Mutational analysis of a minibinder against a Nitrobacter MIP18 family-like domain-containing protein

Target, the MIP18 family-like domain-containing protein: MMDDANIAGTESVSPVGADAADAVNRPPSIPTDEMERMGEGIVGALKTVYDPEIPADLYELGLIYKIIIDDDRMVNIEMTLTSPACPSAAELPGQVKNAVAGVSGVRDAKVAIVWEPPWDPSRMSDEARTVLNMW

Starting binder and first reference: SKRLRFYPRIRYDEEDKTYMVFVRGSLYNDDGELLKRVAYIDANPNMNSREVAIEAVREFVKWMMEYFGVEALVIDLDGFDDDAVFVFDLPN

This is the structural model for those sequences.
């Protein structure tokens, strides 16, 4: 038995046509297939950025918390660090920005360091966790 | 009151052998005019089953509703298809 969404017990499908409204007052919608390719490109770019303390890329470490793409193709990244005291903390956001800004379809990237929720090793890929634990 | 429309999509990434979640949201005014759109991508190395991906959709939906001031709700997304659309009226 599936449970229902519960805002006063009602969930509905809207009749509003998003494409028609978009054409008049905003930049054109990014096509769905392009959005998906951008997402794949952004993940690939994040895998090229390595943590200087841990021999793994930031994506495999689970340091990337949010990827938001705006209508103007600005990409906003929220990421964290394995330690607030890491000396390379000042350099990693710039590396992430440069990597993501190079993705086809992306206009530019902004990166914010966040501390909530706190990072812990369970966010790493199984492969990264195995390599680091075997040290 | 404003209206929030969003739809999630779950996709398998063959290179990573993990799922990626795409959620697009659109905010409209009372006249049906589009005010804002955003796309959210959730991808991480532990999204290795569709059930985990559905949980990620649920968490992003909660984030989006809180961001836009929608009352908290519980959504059961088990078995949703990729062309589902969710629409909520936002309080004044």
């Amino acid at each position: 038995m599936m449970d229902d969404a519960n805002i006063a017990g009602t969930e509905s499908v809207s009749p509003v046509g998003a494409d028609a409204a978009d054409a008049v007052n905003r930049p054109p919608s990014i096509p769905t297939d392009e959005m998906e390719r951008m997402g794949e490109g952004i993940v690939g770019a994040l895998k090229t950025v390595y943590d200087p303390e841990i021999p793994a890329d930031l994506y495999e470490l689970g340091l990337i918390y949010k990827i938001i793409i705006d209508d103007d193709r600005m990409v906003n990244i929220e990421m964290t660090l394995t330690s607030p005291a890491c000396p390379s903390a000042a350099e990693l956001p710039g590396q992430v920005k440069n990597a993501v800004a190079g993705v086809s379809g992306v206009r530019d990237a902004k990166v914010a360091i966040v501390w909530e929720p706190p990072w812990d090793p369970s966010r790493m890929s199984d492969e990264a966790r195995t390599v680091l634990n075997m040290w | 009151s404003k209206r929030l429309r969003f739809y999630p999509r779950i996709r398998y990434d063959e290179e990573d052998k993990t799922y990626m979640v795409f959620v697009r949201g659109s905010l409209y005014n009372d006249d049906g005019e589009l005010l804002k759109r955003v796309a959210y991508i959730d991808a991480n190395p532990n999204m290795n089953s569709r059930e985990v991906a559905i949980e990620a959709v649920r968490e992003f939906v909660k984030w989006m509703m809180e961001y836009f001031g929608v009352e908290a709700l519980v959504i059961d997304l088990d078995g949703f298809d990729d062309d589902a659309v969710f629409v909520f009226d936002l309080p004044n």

All structures and changes in binding described here are computational predictions, and none has been confirmed by measurement.

1. The binder mutant p.Asn44Leu/p.Asn46Gln is predicted to bind worse than the reference. Loop residue 44 loses its backbone hydrogen bond to target Tyr59. Asn46 bonds to the target backbone at Ser122, Arg123 and Met124, whereas the longer Gln46 bonds to Met124 and Asp126. The pose also shifts, and neither mutation can be blamed alone.

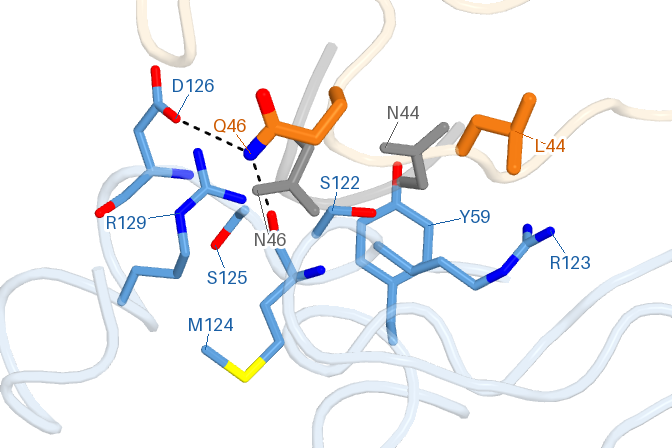
p.Asn44Leu/p.Asn46Gln near target Tyr59 and Ser122 to Asp126, with old side chains gray, new ones orange and target residues blue. Throughout, dashed lines are the polar contacts of just the one model drawn; some don't hold up in repeat predictions, and the text doesn't count them.

2. Predicted binding is about the same for p.Asp16Ser/p.Val38Thr. Serine removes a loop salt bridge to target Lys47, while Thr38 in the third strand, like valine, only grazes target Ile68. The salt bridge appears dispensable.

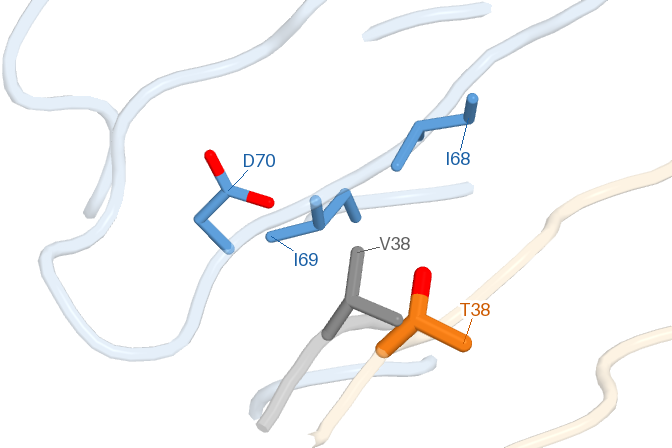
p.Val38Thr beside target Ile68, Ile69 and Asp70.

3. The mutant p.Arg37Asn/p.Asp76Ala is predicted to match the reference. In the third strand, Arg37 forms salt bridges with target Asp22 and Asp71; asparagine merely rests against Asp71. Loop position 76 makes no lasting contact. These charge pairs may add little, as is common where water competes for them.

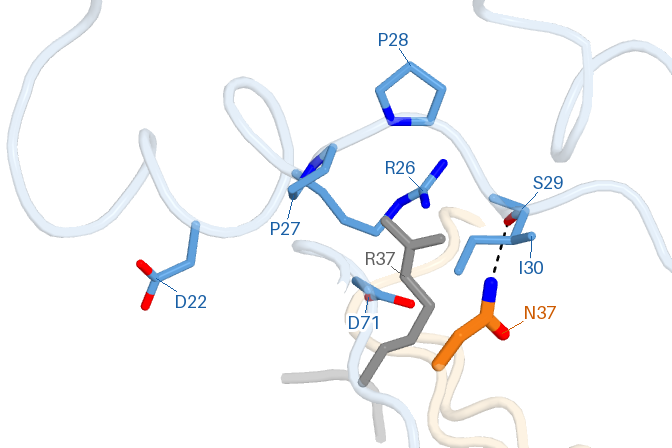
p.Arg37Asn near target Asp22, Ser29 and Asp71.

4. Weaker binding is predicted for p.Ala43Leu/p.Val70Glu. Loop residue Ala43 touches target Tyr59, and leucine also reaches target Val43, Ile64 and Ile67, but binder Met20 leaves target Gly39 and Glu40. The added bulk may displace the binder, although a cost from Glu70, in a loop outside the interface, cannot be excluded.

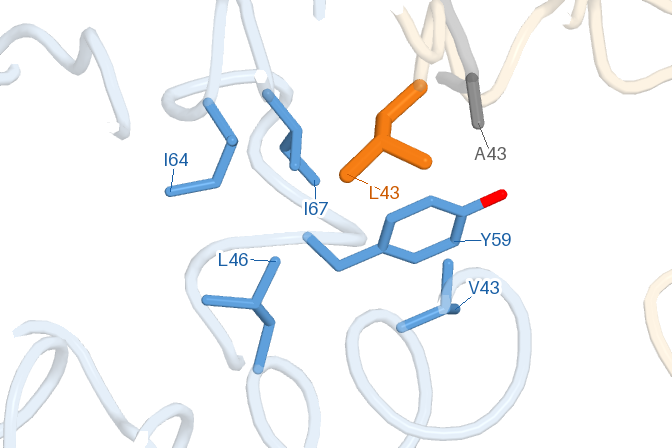
p.Ala43Leu among target Val43, Tyr59, Ile64 and Ile67.

5. With p.Arg37Gln/p.Asn44Pro, predicted binding is essentially unchanged. Gln37 trades the arginine's salt bridges for a hydrogen bond to target Ser29 and lies against target Pro28 and Asp71. Pro44 loses the backbone bond to target Tyr59, so that loss alone seems unlikely to explain mutant 1.

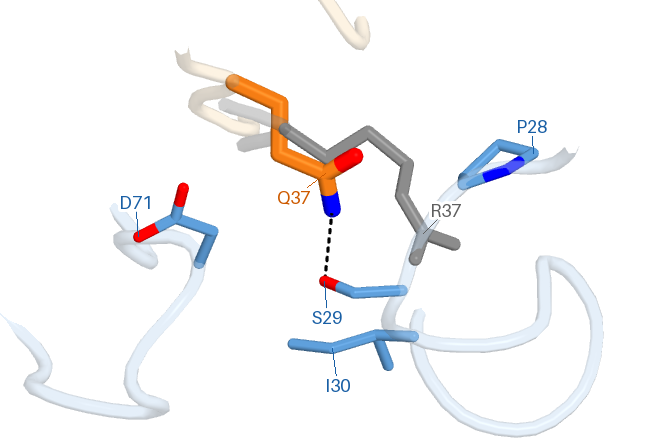
p.Arg37Gln near target Pro28, Ser29 and Asp71, with the old binder superimposed on the new pose.

6. The mutant p.Pro45Tyr/p.Ile75Pro is predicted to bind far more weakly. Loop residue Pro45 sits against target Tyr59, Glu60 and Ser125. Tyrosine gains a hydrogen bond to target Lys47 but loses Glu60. Proline's compact, rigid ring may shape this loop, though the new Pro75 could also strain its own loop, away from the target.

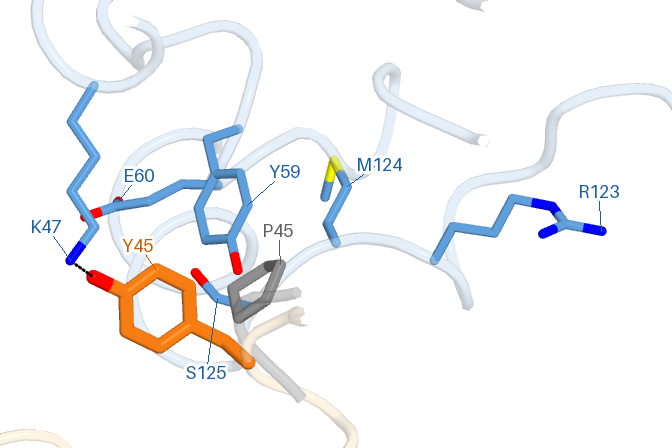
p.Pro45Tyr with target Lys47, Tyr59, Glu60 and Ser125.

7. Much worse binding is predicted for p.Arg11Tyr/p.Ala43Asp. No reliable pose emerges, so the new contacts are unknown. Tyrosine removes a first-strand charge that pairs with target Glu36 and Glu40, and aspartate puts a charge where alanine meets target Tyr59 in a largely nonpolar patch. Either could be costly.

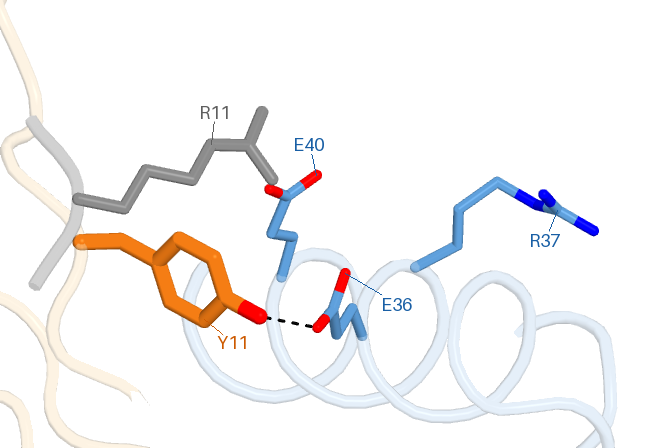
p.Arg11Tyr with target Glu36, Arg37 and Glu40.

8. The mutant p.Pro45Arg/p.Phe86Met is predicted to bind worse. The flexible arginine keeps none of proline's packing against target Tyr59, Glu60 and Ser125. This again suggests a preference for proline, although position 86 in the fourth strand, which has no stable target contact, might act through the fold.

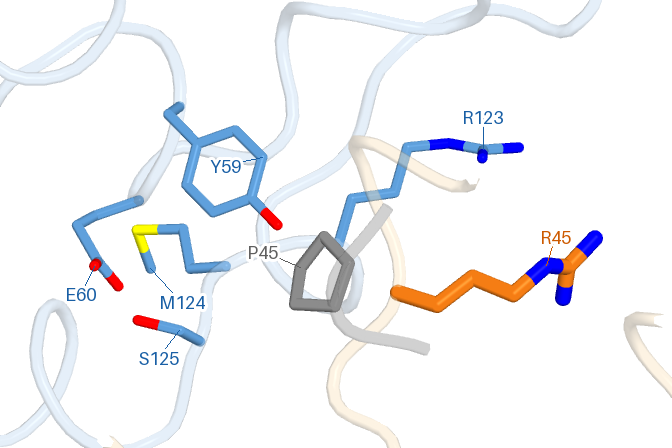
p.Pro45Arg near target Tyr59, Glu60 and Ser125.

9. For p.Tyr40Trp/p.Ile41Tyr, binding is predicted to be about equal to the reference. Both aromatic residues at position 40 lie against target Lys66. Tyr41 exchanges contact with target Ile69 for the helix residues Gly39, Glu40 and Val43, while keeping its backbone bond to target Ile67. This preserved strand pairing may explain the tolerance.

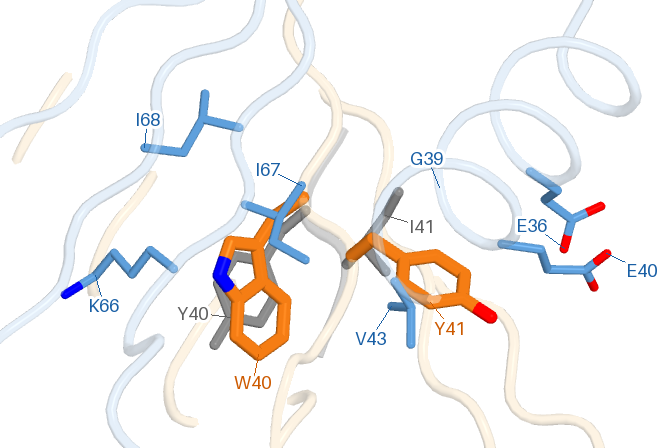
p.Tyr40Trp/p.Ile41Tyr with target Gly39, Val43, Lys66 and Ile67.

10. No appreciable change in binding is predicted for p.Lys36Ile/p.Asp78Lys. Neither strand position 36 nor loop position 78 holds a target contact before or after, which fits the indifference to their charges.

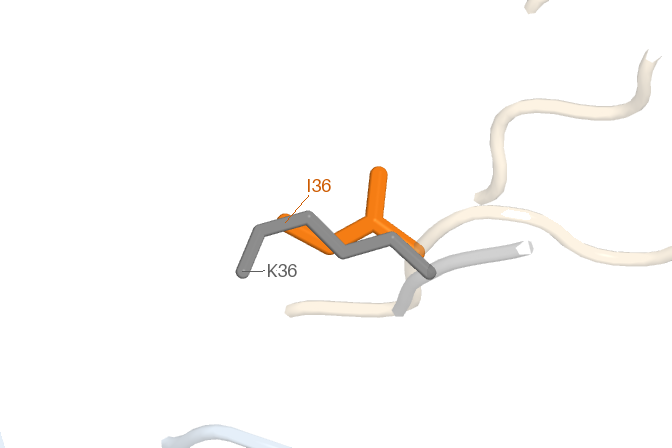
p.Lys36Ile, with the old binder superimposed on the new pose and no target residue close enough to draw.

11. The mutant p.Pro45His/p.Trp63Tyr is predicted to bind far worse. His45 retains proline's packing partners and adds a hydrogen bond to the backbone of target Tyr59. In the binder helix, the smaller Tyr63 keeps target Ile68 but loses Lys66. These contacts hardly explain so large a drop; loss of proline's rigidity may contribute.

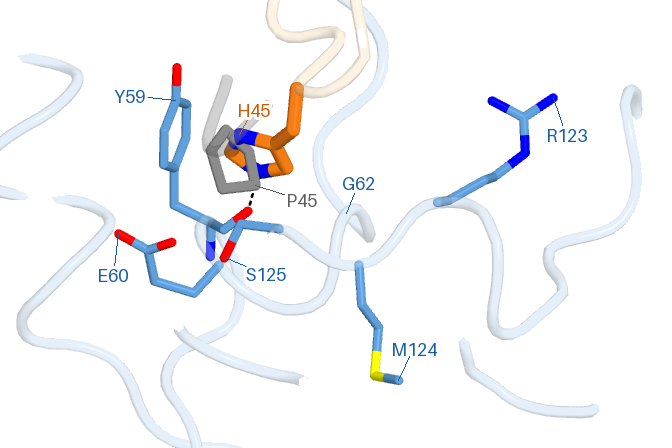
p.Pro45His beside target Tyr59, Glu60 and Ser125.

12. Predicted binding stays level with p.Val70Ile/p.Leu73Ser. The pose shifts, but neither loop position engages the target with its old or new side chain.

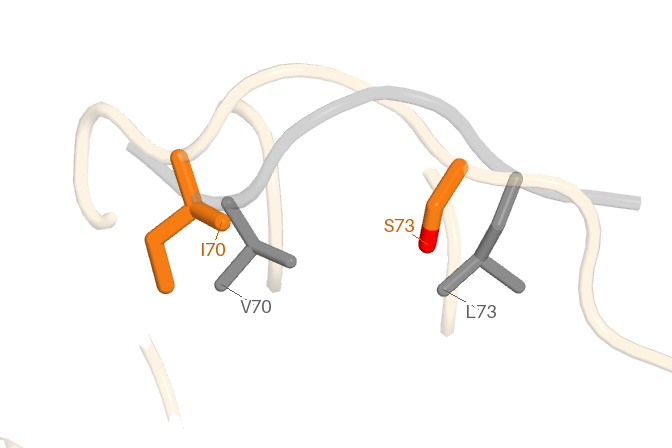
p.Val70Ile/p.Leu73Ser, with the old binder overlaid on the new pose and no target residue within drawing range.

13. The mutant p.Arg37Gln/p.Asn46Gln is predicted to bind more tightly and becomes the reference. Gln37 gives up the salt bridges, but its backbone now hydrogen-bonds to that of target Asp71, plausibly extending the strand pairing. Gln46 lies against target Arg123 and bonds to the Met124 backbone. Neither mutation brings a gain with its other partner (mutants 1 and 5), so the credit belongs to the pair.

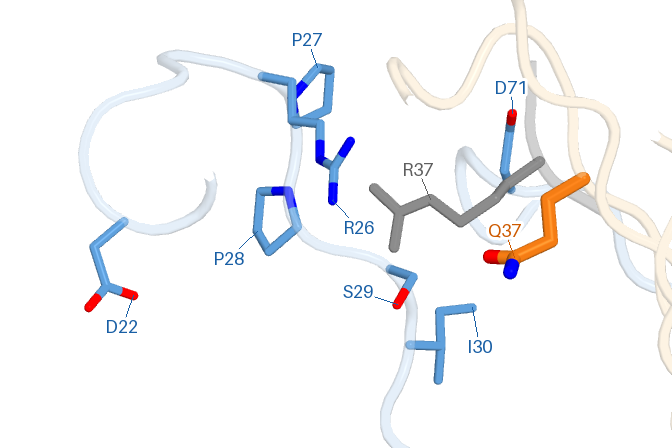
p.Arg37Gln near target Asp22, Ser29, Ile30 and Asp71.

14. Against this reference, p.Lys36Gln/p.Phe80Leu is predicted to bind more weakly. Both lysine and glutamine only brush target Asp71, and loop residue 80 has no persistent target contact. The contacts leave the decline unexplained.

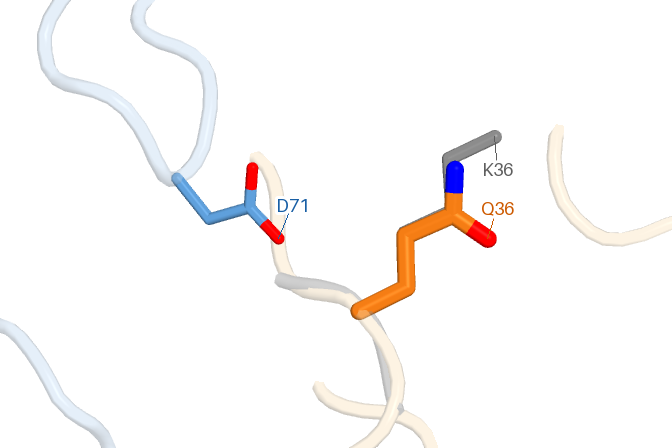
p.Lys36Gln near target Asp71, with the old binder superimposed on the new pose.

15. Better binding is predicted for p.Arg24Glu/p.Ile41Val, and both mutations join the reference. In the second strand, Arg24 bonds to the backbone of target Ile30 and touches Met35; Glu24 instead hydrogen-bonds to target Thr32. Val41 releases target Ile69 but keeps Gly39 and the pairing with Ile67. The shorter side chains may let the binder settle differently, as Ala43 now meets target Val43 and Gln46 bonds to the backbone of target Ser122.

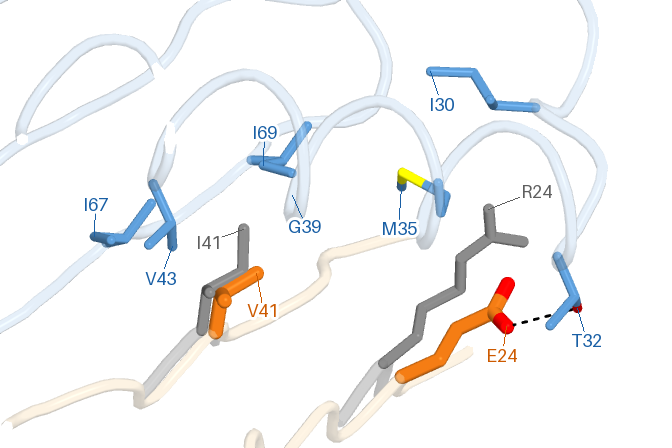
p.Arg24Glu/p.Ile41Val with target Thr32, Met35, Gly39 and Ile67.

16. The mutant p.Lys36Glu/p.Gln37Val is predicted to bind about as well as the updated reference. Glu36 loses the salt bridge that Lys36 now makes with target Asp71. Val37 replaces hydrogen bonding with packing against target Ser29, Ile30 and Asp71. New contacts from binder Arg5 and Tyr7 to target Arg26 may compensate.

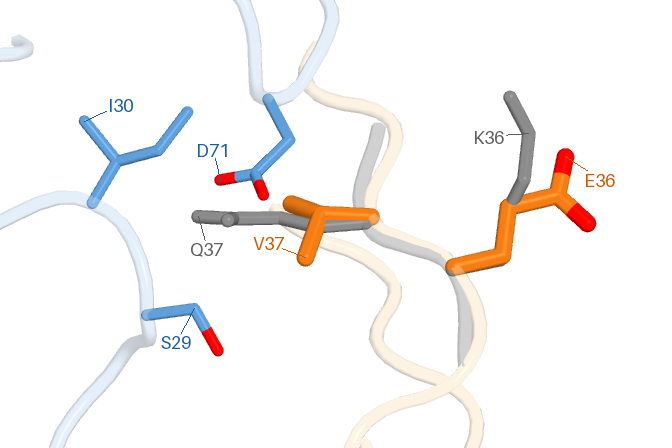
p.Lys36Glu/p.Gln37Val near target Ser29, Ile30 and Asp71, with the old binder overlaid on the new pose.

17. Little difference in binding is predicted for p.Arg9Lys/p.Ala39Met. Lysine preserves the first strand's salt bridge to target Glu36. Met39 keeps alanine's backbone bond to target Ile69 and its contact with Met35, and also reaches Glu36, without evident benefit.

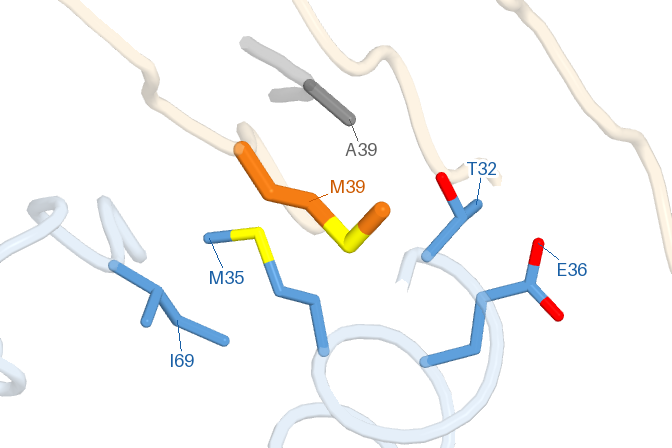
p.Ala39Met among target Thr32, Met35, Glu36 and Ile69.

The best design overall is mutant 15, which carries p.Arg24Glu/p.Arg37Gln/p.Ile41Val/p.Asn46Gln. Its interface is modelled with confidence, and it is predicted to bind far better than the starting binder.

Final sequence: SKRLRFYPRIRYDEEDKTYMVFVEGSLYNDDGELLKQVAYVDANPQMNSREVAIEAVREFVKWMMEYFGVEALVIDLDGFDDDAVFVFDLPN

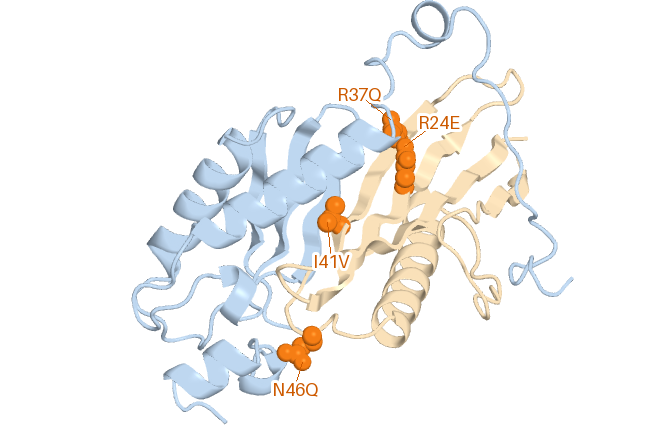
The final complex, with the target pale blue, the binder pale orange and side chains that differ from the start as orange spheres.

The predictions favor a binder whose third strand pairs with the target backbone, with positions 37, 39 and 41 facing target Asp71, Ile69 and Ile67. Gln37 together with Gln46, and Val41 together with Glu24, are the favored combinations, with polar side chains at 46 and 24 bonding to the target's Ser122 to Met124 backbone and Thr32. Larger side chains at 39 to 41 are tolerated but bring no gain.

Around this strand, the predictions favor keeping positive residues at 9 and 11 opposite target Glu36, a small nonpolar residue at 43, proline at 45 against target Tyr59, and tryptophan at 63 over target Ile68. They disfavor bulk or charge at 43 and replacement of Pro45, even when new contacts appear. Each of these preferences is inferred from paired mutations.